# Residue replacements in a minibinder for Psb28

The target was the photosystem II reaction center Psb28 protein from Acaryochloris marina.

Target sequence: MSAAIQFIRGVDEEVIPDVRLTRAKDGSSGRAIFYFENPNLIQEGKLEVMGMYLQDEEGELTTLDVSAKFVNGKPHAIEANYDMKSEEEWDRFMRFMNRYAESHGLGFSKS

Starting binder sequence: SMTLVEAIAEAFDLQAAGDADREDPFRNRNGVGWIVEPVPAEDAEDDEADGFLTIRIRKAPPQ

Every structure and every verdict on binding here came from prediction rather than measurement.

## Val5→Leu, Trp34→Val and Ile57→Arg

In the starting binder, Val5 lay against target Met94 and Asn98. Binder Trp34 touched target Ile16, Pro17, Met97, Tyr100 and Leu106, while binder Ile57 met target Val19 through both its side chain and a backbone hydrogen bond.

Together, the replacements were predicted to diminish binding greatly, so the starting design remained the parent sequence. The variant could not be placed reliably on the target. Putting a charge against nonpolar target Val19 may have been costly, but that could not be separated from the other changes.

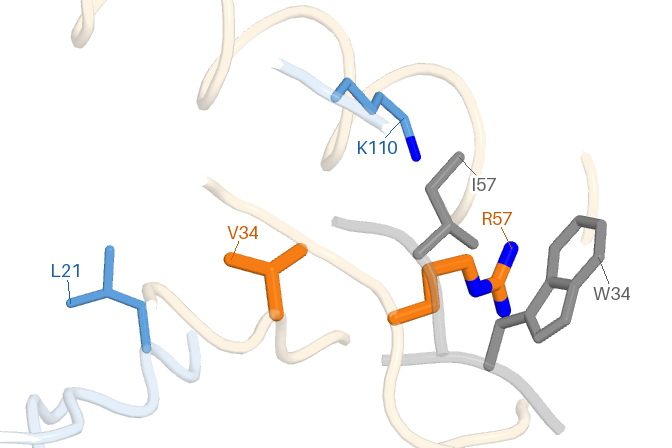
Trp34→Val and Ile57→Arg, with the old binder laid onto the new pose, old side chains in gray, new ones in orange, and target Leu21 and Lys110 in blue. These views use one predicted model apiece and draw its polar contacts as dashes; the text counts only contacts that most of the models share.

## Val5→Ala, Ala20→Thr and Ala44→Leu

Val5, in the binder's helix, touched target Met94 and Asn98 and hydrogen-bonded to the latter through its backbone. In the binder's loops, Ala20 had no lasting contact and Ala44 grazed target Arg20.

The modelled interaction got slightly stronger, and this variant became the parent sequence. Ala5 kept the backbone bond without the side-chain contacts, and neither loop position gained a partner. Binder Glu10 formed a salt bridge with target Lys110, which may have helped, though no single replacement could be credited.

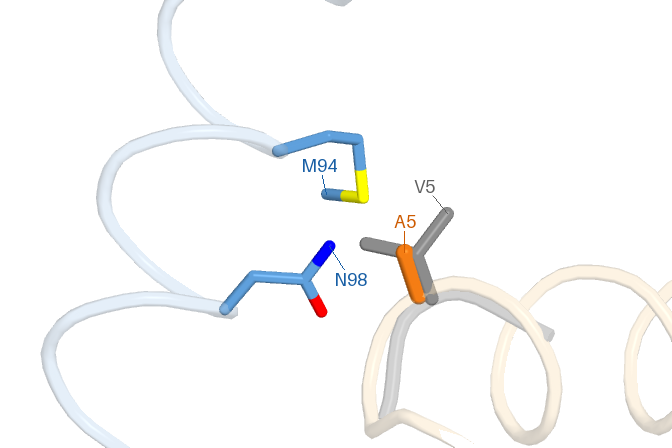
Val5→Ala beside target Met94 and Asn98.

## Asp24→Phe and Phe26→Leu

Both replacements fell in the binder's first strand, where Asp24 hydrogen-bonded to target Ser111 and Phe26 rested on target Lys110.

This pair was predicted to boost binding and was carried forward. Phe24 had no steady partner, but Leu26 settled against target Leu106 and Gly107, and binder Arg27 formed a backbone-to-backbone hydrogen bond with that glycine. The salt bridge to target Lys110 disappeared. The strand may have fitted this target loop more closely, outweighing the contacts lost nearer the target's C-terminus.

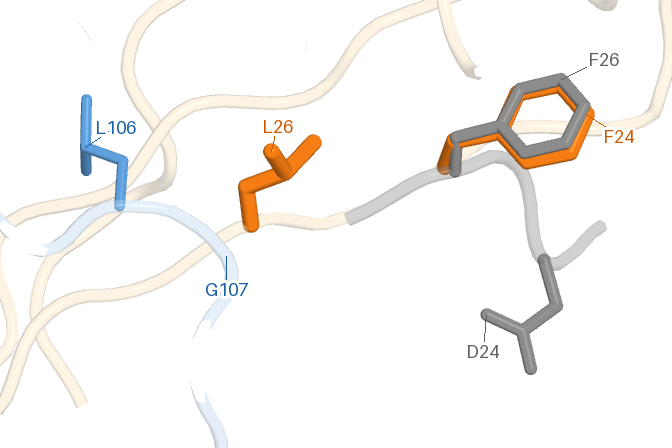
Phe26→Leu and Asp24→Phe with target Leu106 and Gly107, the old binder superimposed on the new pose.

## Gln15→Ala, Val32→Glu and Trp34→Leu

Binder Gln15 was a helix residue without a steady partner. In the second strand, Val32 brushed target Ile16 and Leu106, while Trp34 covered the nonpolar patch around target Tyr100 and hydrogen-bonded to the backbone of target Pro17.

Predicted binding hardly moved, and the parent sequence was kept. Leu34 touched only target Leu106, while binder Ser1, Asn28 and Arg29 gained hydrogen bonds to the backbone of the target's C-terminal tail. These may have offset the loss of the large indole ring.

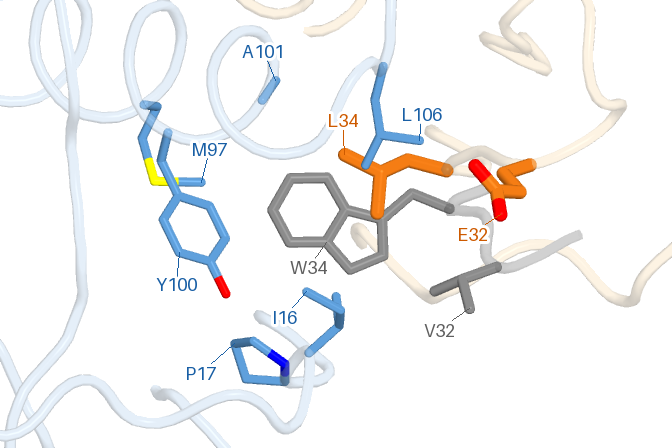
Trp34→Leu and Val32→Glu with target Ile16, Pro17, Met97, Tyr100 and Leu106.

## Val32→Glu, Asp43→Glu and Phe52→Ile

Binder Val32 made only glancing contacts, and the backbone of loop residue Asp43 hydrogen-bonded to target Arg20. Phe52, in the binder's third strand, lay over target Thr22 and Ala24.

The modelled interaction stayed about as strong, so nothing was carried forward. Ile52 reached the same target residues as phenylalanine, suggesting that this site did not need an aromatic ring. Glu43 only skimmed target Arg20, and Glu32 stayed at the fringe, near target Gly105 and Gly107.

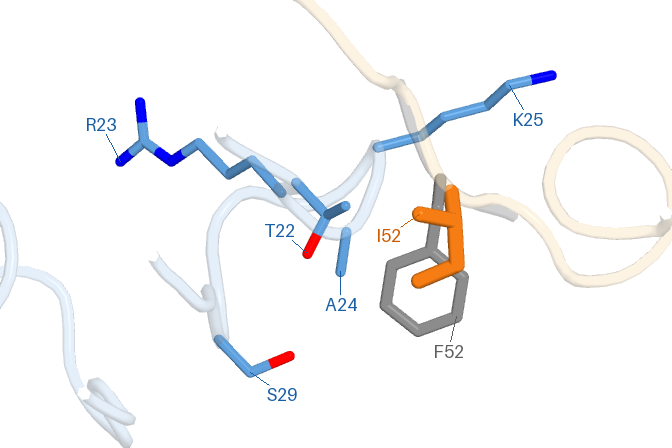
Phe52→Ile with target Thr22, Arg23, Ala24, Lys25 and Ser29.

## Val32→Glu, Trp34→Leu and Asp43→Glu

Of these binder residues, Trp34 had the broadest footprint, spanning target Ile16, Pro17, Met97, Tyr100 and Leu106. Val32 was peripheral, and Asp43 held target Arg20 through its backbone.

No real change in binding was predicted, and the parent sequence stood. Glu43 preserved the backbone bond, while Leu34 again reached only target Leu106. Binder Leu26 took over from Arg27 in bonding to target Gly107, so rearrangement along the target's tail may again have compensated.

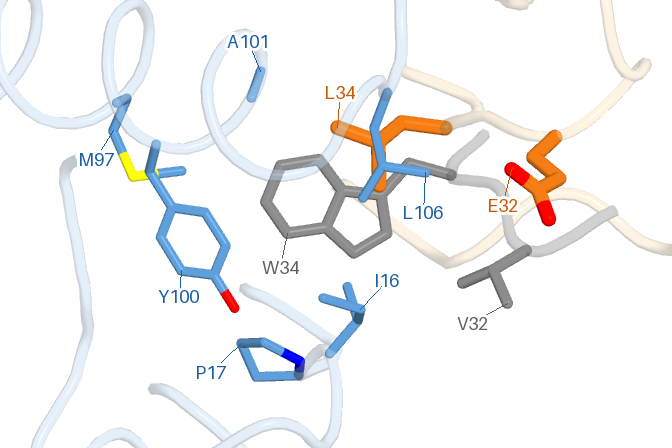
Trp34→Leu and Val32→Glu shown with target Ile16, Pro17, Met97, Tyr100, Ala101 and Leu106.

## Val32→Glu, Asp43→Glu and Asp46→Pro

Binder Asp46 had no lasting target contact, but it shared a loop with Asp43, whose backbone bonded to target Arg20. Binder Val32 lightly touched target Ile16 and Leu106.

The modelled interaction got stronger, and all three replacements entered the parent sequence. Glu43 kept the backbone bond, neither Glu32 nor Pro46 had a steady partner, and binder Lys59 gained contact with target Ile16. Proline restricts backbone motion and may have steadied the loop. That would fit the neutral results of the earlier variants carrying both glutamates, although Pro46 was never tested alone.

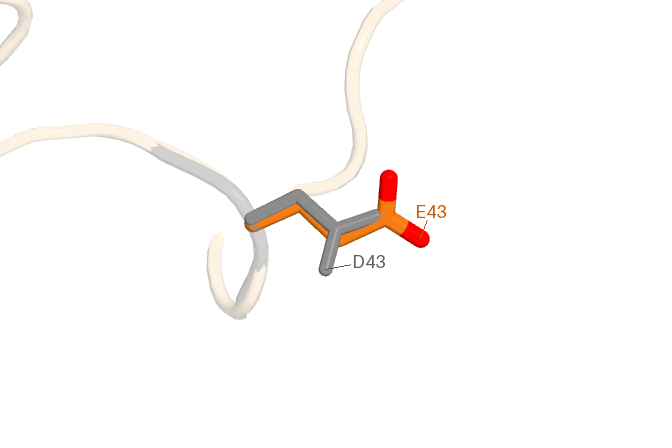
Asp43→Glu, with no target residue near enough to be drawn.

## Ala41→Pro and Phe52→Ile

Ala41 sat in the same binder loop without engaging the target, while Phe52 covered target Thr22 and Ala24.

The variant came out level in predicted binding and was set aside. Pro41 found no partner, and Ile52 kept the contacts of phenylalanine, apparently an adequate nonpolar substitute. Binder Thr54 lost its hydrogen bond to target Thr22 with no evident net cost.

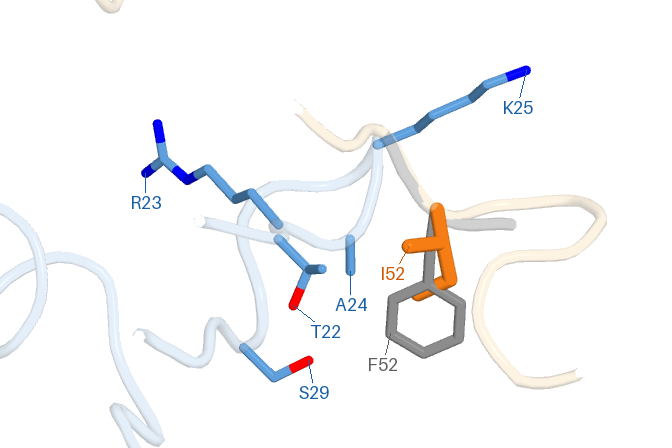
Phe52→Ile alongside target Thr22 through Lys25 and Ser29.

## Met2→Tyr, Leu26→Tyr and Gly33→Ser

All three binder residues sat loosely against the target's tail: Met2 near Phe108, Leu26 near Leu106 through Phe108, and Gly33 near Leu106.

These replacements were predicted to diminish binding and were dropped. Tyr2 nevertheless contacted target Phe108 and Lys110, and Tyr26 spread over target Ala101 and Leu106 through Phe108, hydrogen-bonding to the Leu106 backbone. Ser33 had no steady contact. Meanwhile, binder Trp34 lost target Met97, and binder Lys59 no longer leaned on target Ile16. The bulky rings may have gained their contacts at the expense of the neighboring fit, or the strand may have needed glycine's flexibility.

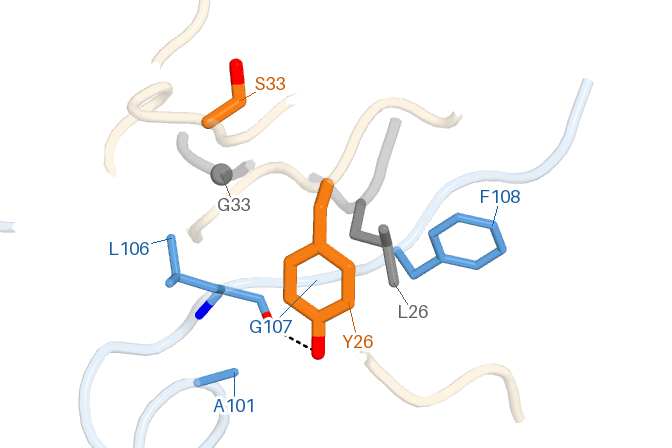
Leu26→Tyr and Gly33→Ser with target Ala101, Leu106, Gly107 and Phe108.

## Leu4→Tyr, Ala5→Leu and Phe12→Arg

Along the binder's helix, Leu4 touched target Met97 and Ala101, and both it and Ala5 made backbone hydrogen bonds to target Asn98. Binder Phe12 nestled among target Leu21, Arg23 and Trp90.

The modelled interaction got far weaker, leaving the parent sequence in place. Arg12 lost target Leu21 and Trp90 and put its positive charge beside target Arg23. Tyr4 reached target Met97, Ala101 and Phe108, and Leu5 touched target Met94 and Asn98, but neither kept its backbone bond. Trading nonpolar contact for charge repulsion was a likely cause, perhaps compounded by crowding at the start of the helix.

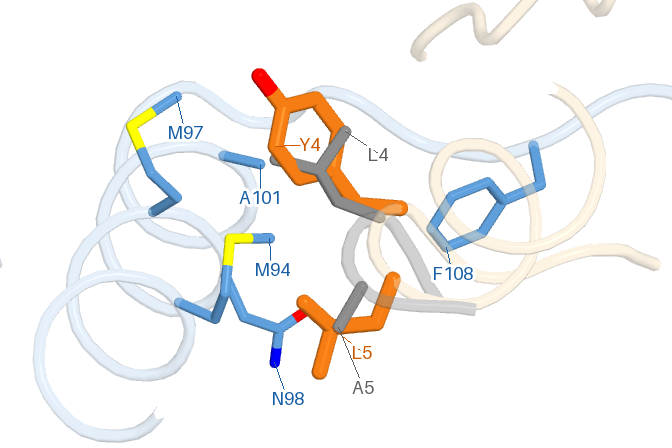
Leu4→Tyr and Ala5→Leu with target Met94, Met97, Asn98, Ala101 and Phe108.

## Ala5→Leu, Trp34→Leu and Phe52→Lys

Binder Ala5 bonded to target Asn98 through its backbone, Trp34 occupied the patch around target Tyr100, and Phe52 lay on target Thr22 and Ala24.

Binding was predicted to stay much the same, and the variant was not adopted. Leu5 touched target Met94 and Asn98, Leu34 only target Leu106, and Lys52 only target Thr22, perhaps using its aliphatic stem. Tolerance of Leu5 here suggested that Tyr4 or Arg12 had done most of the damage in the preceding variant.

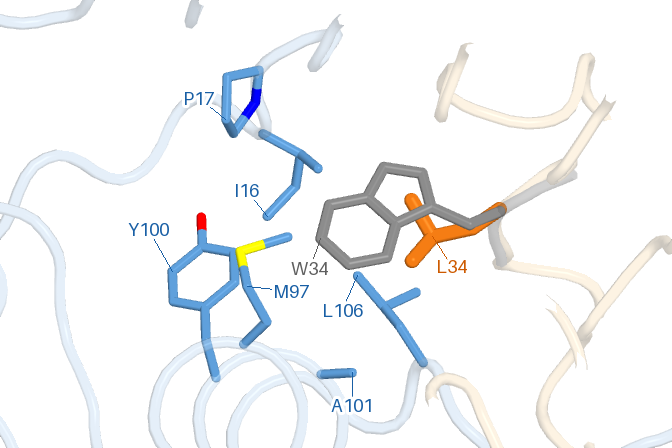
Trp34→Leu amid target Ile16, Pro17, Met97, Tyr100 and Leu106.

## Phe52→Tyr and Thr54→Met

In the binder's third strand, Phe52 touched target Thr22 and Ala24, while Thr54 lay against target Arg20 and hydrogen-bonded to target Thr22.

The result was a weaker modelled interaction, so the parent sequence was retained. Tyr52 touched only target Ala24, and Met54 only target Thr22. Target Arg20 also lost its contact with binder Val39, its hydrogen bond to Glu43 and its salt bridge with Glu48. Since position 52 had tolerated other side chains, the longer methionine seemed the likelier source of this disruption.

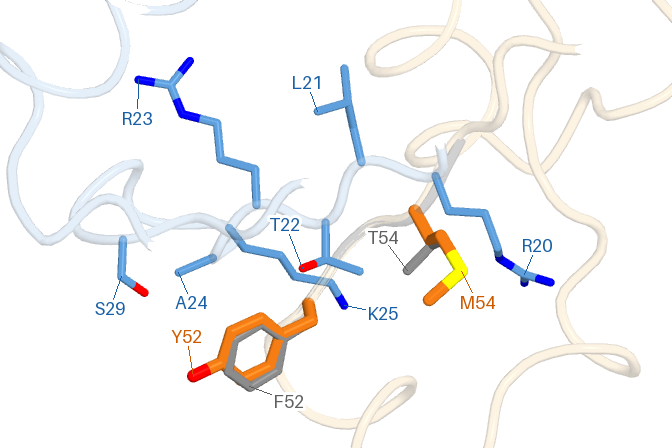
Phe52→Tyr and Thr54→Met with target Arg20 through Lys25 and Ser29.

## Pro25→Glu

Pro25 lay in the binder's first strand and made no persistent contact with the target.

This single replacement was predicted to boost binding slightly and joined the parent sequence. Glu25 had no steady partner either, but binder Leu26 settled onto target Leu106, and binder Asn28 hydrogen-bonded to the backbone of target His104. Proline lacks an amide hydrogen and often distorts strands, so removing it probably helped its neighbors line up.

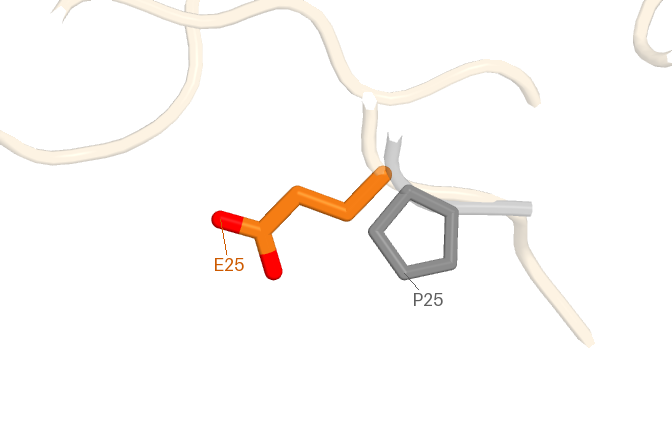
Pro25→Glu, with no target residue close enough to show.

## Trp34→Leu

Binder Trp34 now touched target Ile16, Tyr100 and Leu106 and still hydrogen-bonded to the backbone of target Pro17.

On its own, the replacement left predicted binding essentially unchanged, and tryptophan stayed. Leu34 contacted only target Leu106 and Gly107, while the backbone bond from binder Arg27 moved from target Gly107 to Ser109. The tryptophan evidently mattered less than its footprint implied, possibly because the target's tail could adapt.

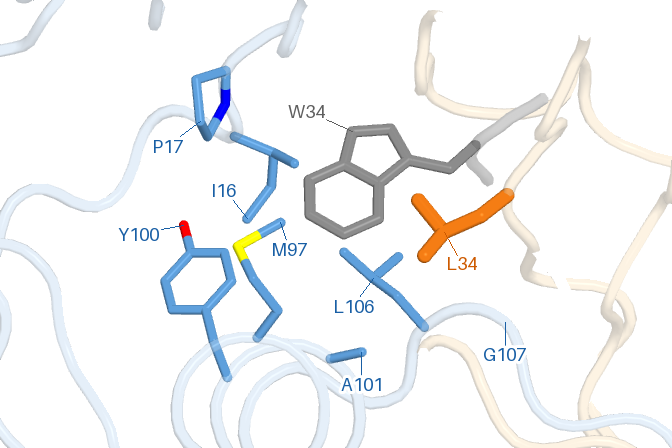
Trp34→Leu with target Ile16, Pro17, Tyr100, Leu106 and Gly107.

## Arg27→Gln, Arg29→Gln and Val39→Gln

Binder Arg27 paired its backbone with target Gly107. In the binder's loops, Arg29 had no steady partner and Val39 leaned on target Arg20.

The combination was predicted to diminish binding sharply and was discarded. Gln27 kept the backbone bond, Gln29 grazed target Gly105, and Gln39 hydrogen-bonded to target Arg20. However, binder Leu26, Asn28 and Glu43 lost their respective interactions with target Leu106, His104 and Arg20. Loosening both regions may have contributed, though the contacts did not fully explain so large a drop.

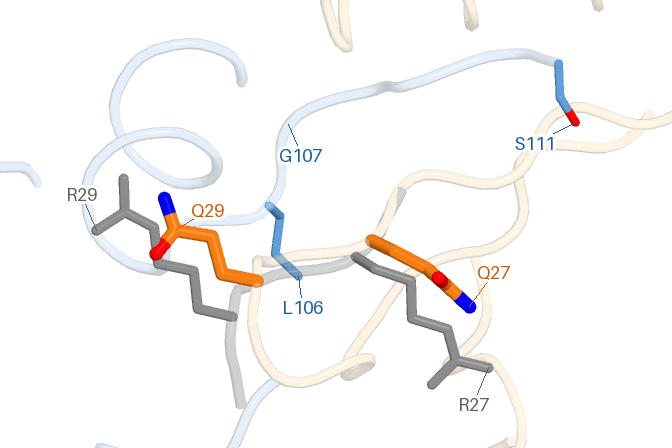
Arg27→Gln and Arg29→Gln with target Leu106, Gly107 and Ser111.

## Gly33→Thr and Leu53→His

Binder Gly33 just reached target Leu106. Leu53, in the third strand, paired its backbone with target Arg23 and rested against target Lys25.

The modelled interaction held steady, and the parent sequence did not change. His53 preserved both interactions, plausibly because a site beside lysine can accept a polar ring. Thr33 had no lasting contact, and its tolerance argued against a strict need for glycine there.

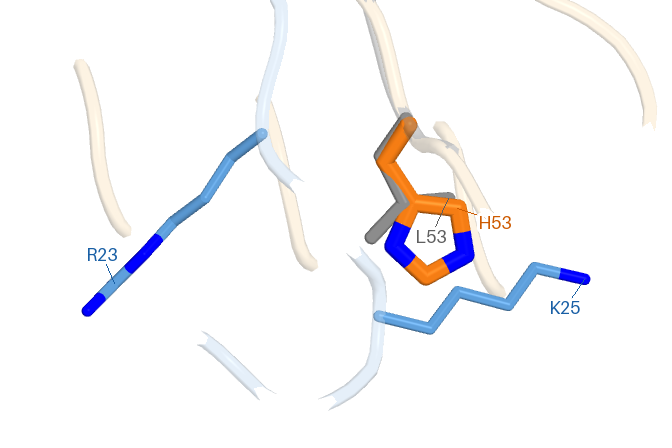
Leu53→His beside target Arg23 and Lys25.

## Arg29→Glu, Ala41→Pro and Asp47→Ser

Among these binder loop residues, only Asp47 had a steady partner, forming a salt bridge with target Arg31.

Little difference in binding was predicted, and the replacements were not kept. None of the new residues engaged the target, while binder Met2, Ala7 and Phe24 gained contact with target Phe108. Either the salt bridge contributed little or those contacts made up for it.

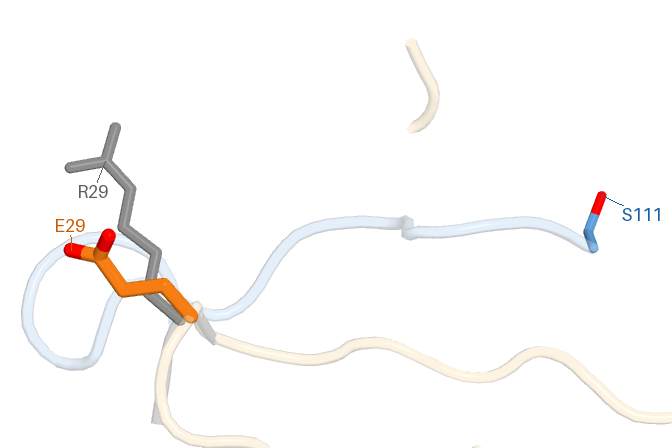
Arg29→Glu with target Ser111.

## The final design and what the predictions favored

The best design was the parent sequence established by Pro25→Glu. It also carried Val5→Ala, Ala20→Thr, Asp24→Phe, Phe26→Leu, Val32→Glu, Asp43→Glu, Ala44→Leu and Asp46→Pro. Its interface was confidently predicted, and its modelled interaction was far stronger than that of the starting binder.

Final binder sequence: SMTLAEAIAEAFDLQAAGDTDREFELRNRNGEGWIVEPVPAEELEPDEADGFLTIRIRKAPPQ

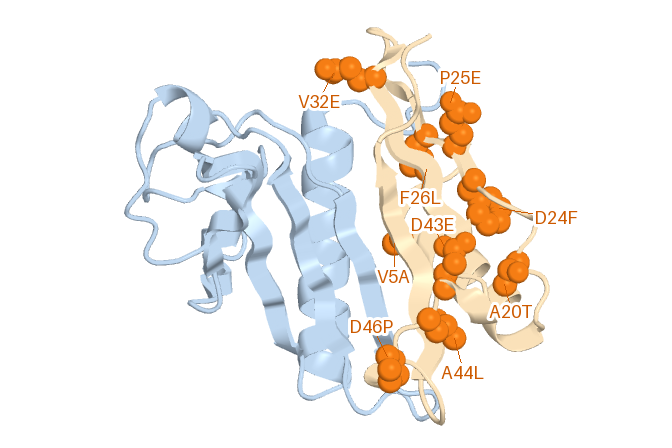
The final complex, with the target in pale blue, the binder in pale orange, and side chains that differ from the start as orange spheres.

The predictions favored a binder strand running along target Val19 through Arg23, with backbone hydrogen bonds from binder Leu53, Ile55 and Ile57 and nonpolar side chains at the latter two positions. The binder's helix supplied Leu4, Ile8 and Phe12 to a nonpolar surface formed by target Leu21, Trp90, Met94, Met97 and Ala101, and alanine sufficed at binder position 5.

Target Arg20 was best served by binder Val39, a small polar Thr54 and an acidic loop containing Glu48 and Pro46. Against target His104 through Gly107, the models favored binder Leu26, Arg27 and Asn28, with no proline at position 25. The binder had more latitude at position 34 (tryptophan or leucine), 52 (phenylalanine, isoleucine or lysine) and 53 (leucine or histidine).

The warnings all came from combined replacements, so each was an inference. The predictions argued against arginine at binder positions 12 and 57, tyrosine at 4 and 26, methionine at 54, and glutamine at 27, 29 and 39 together. Extra contacts with the target's tail around Phe108 were, by themselves, a poor guide to stronger predicted binding.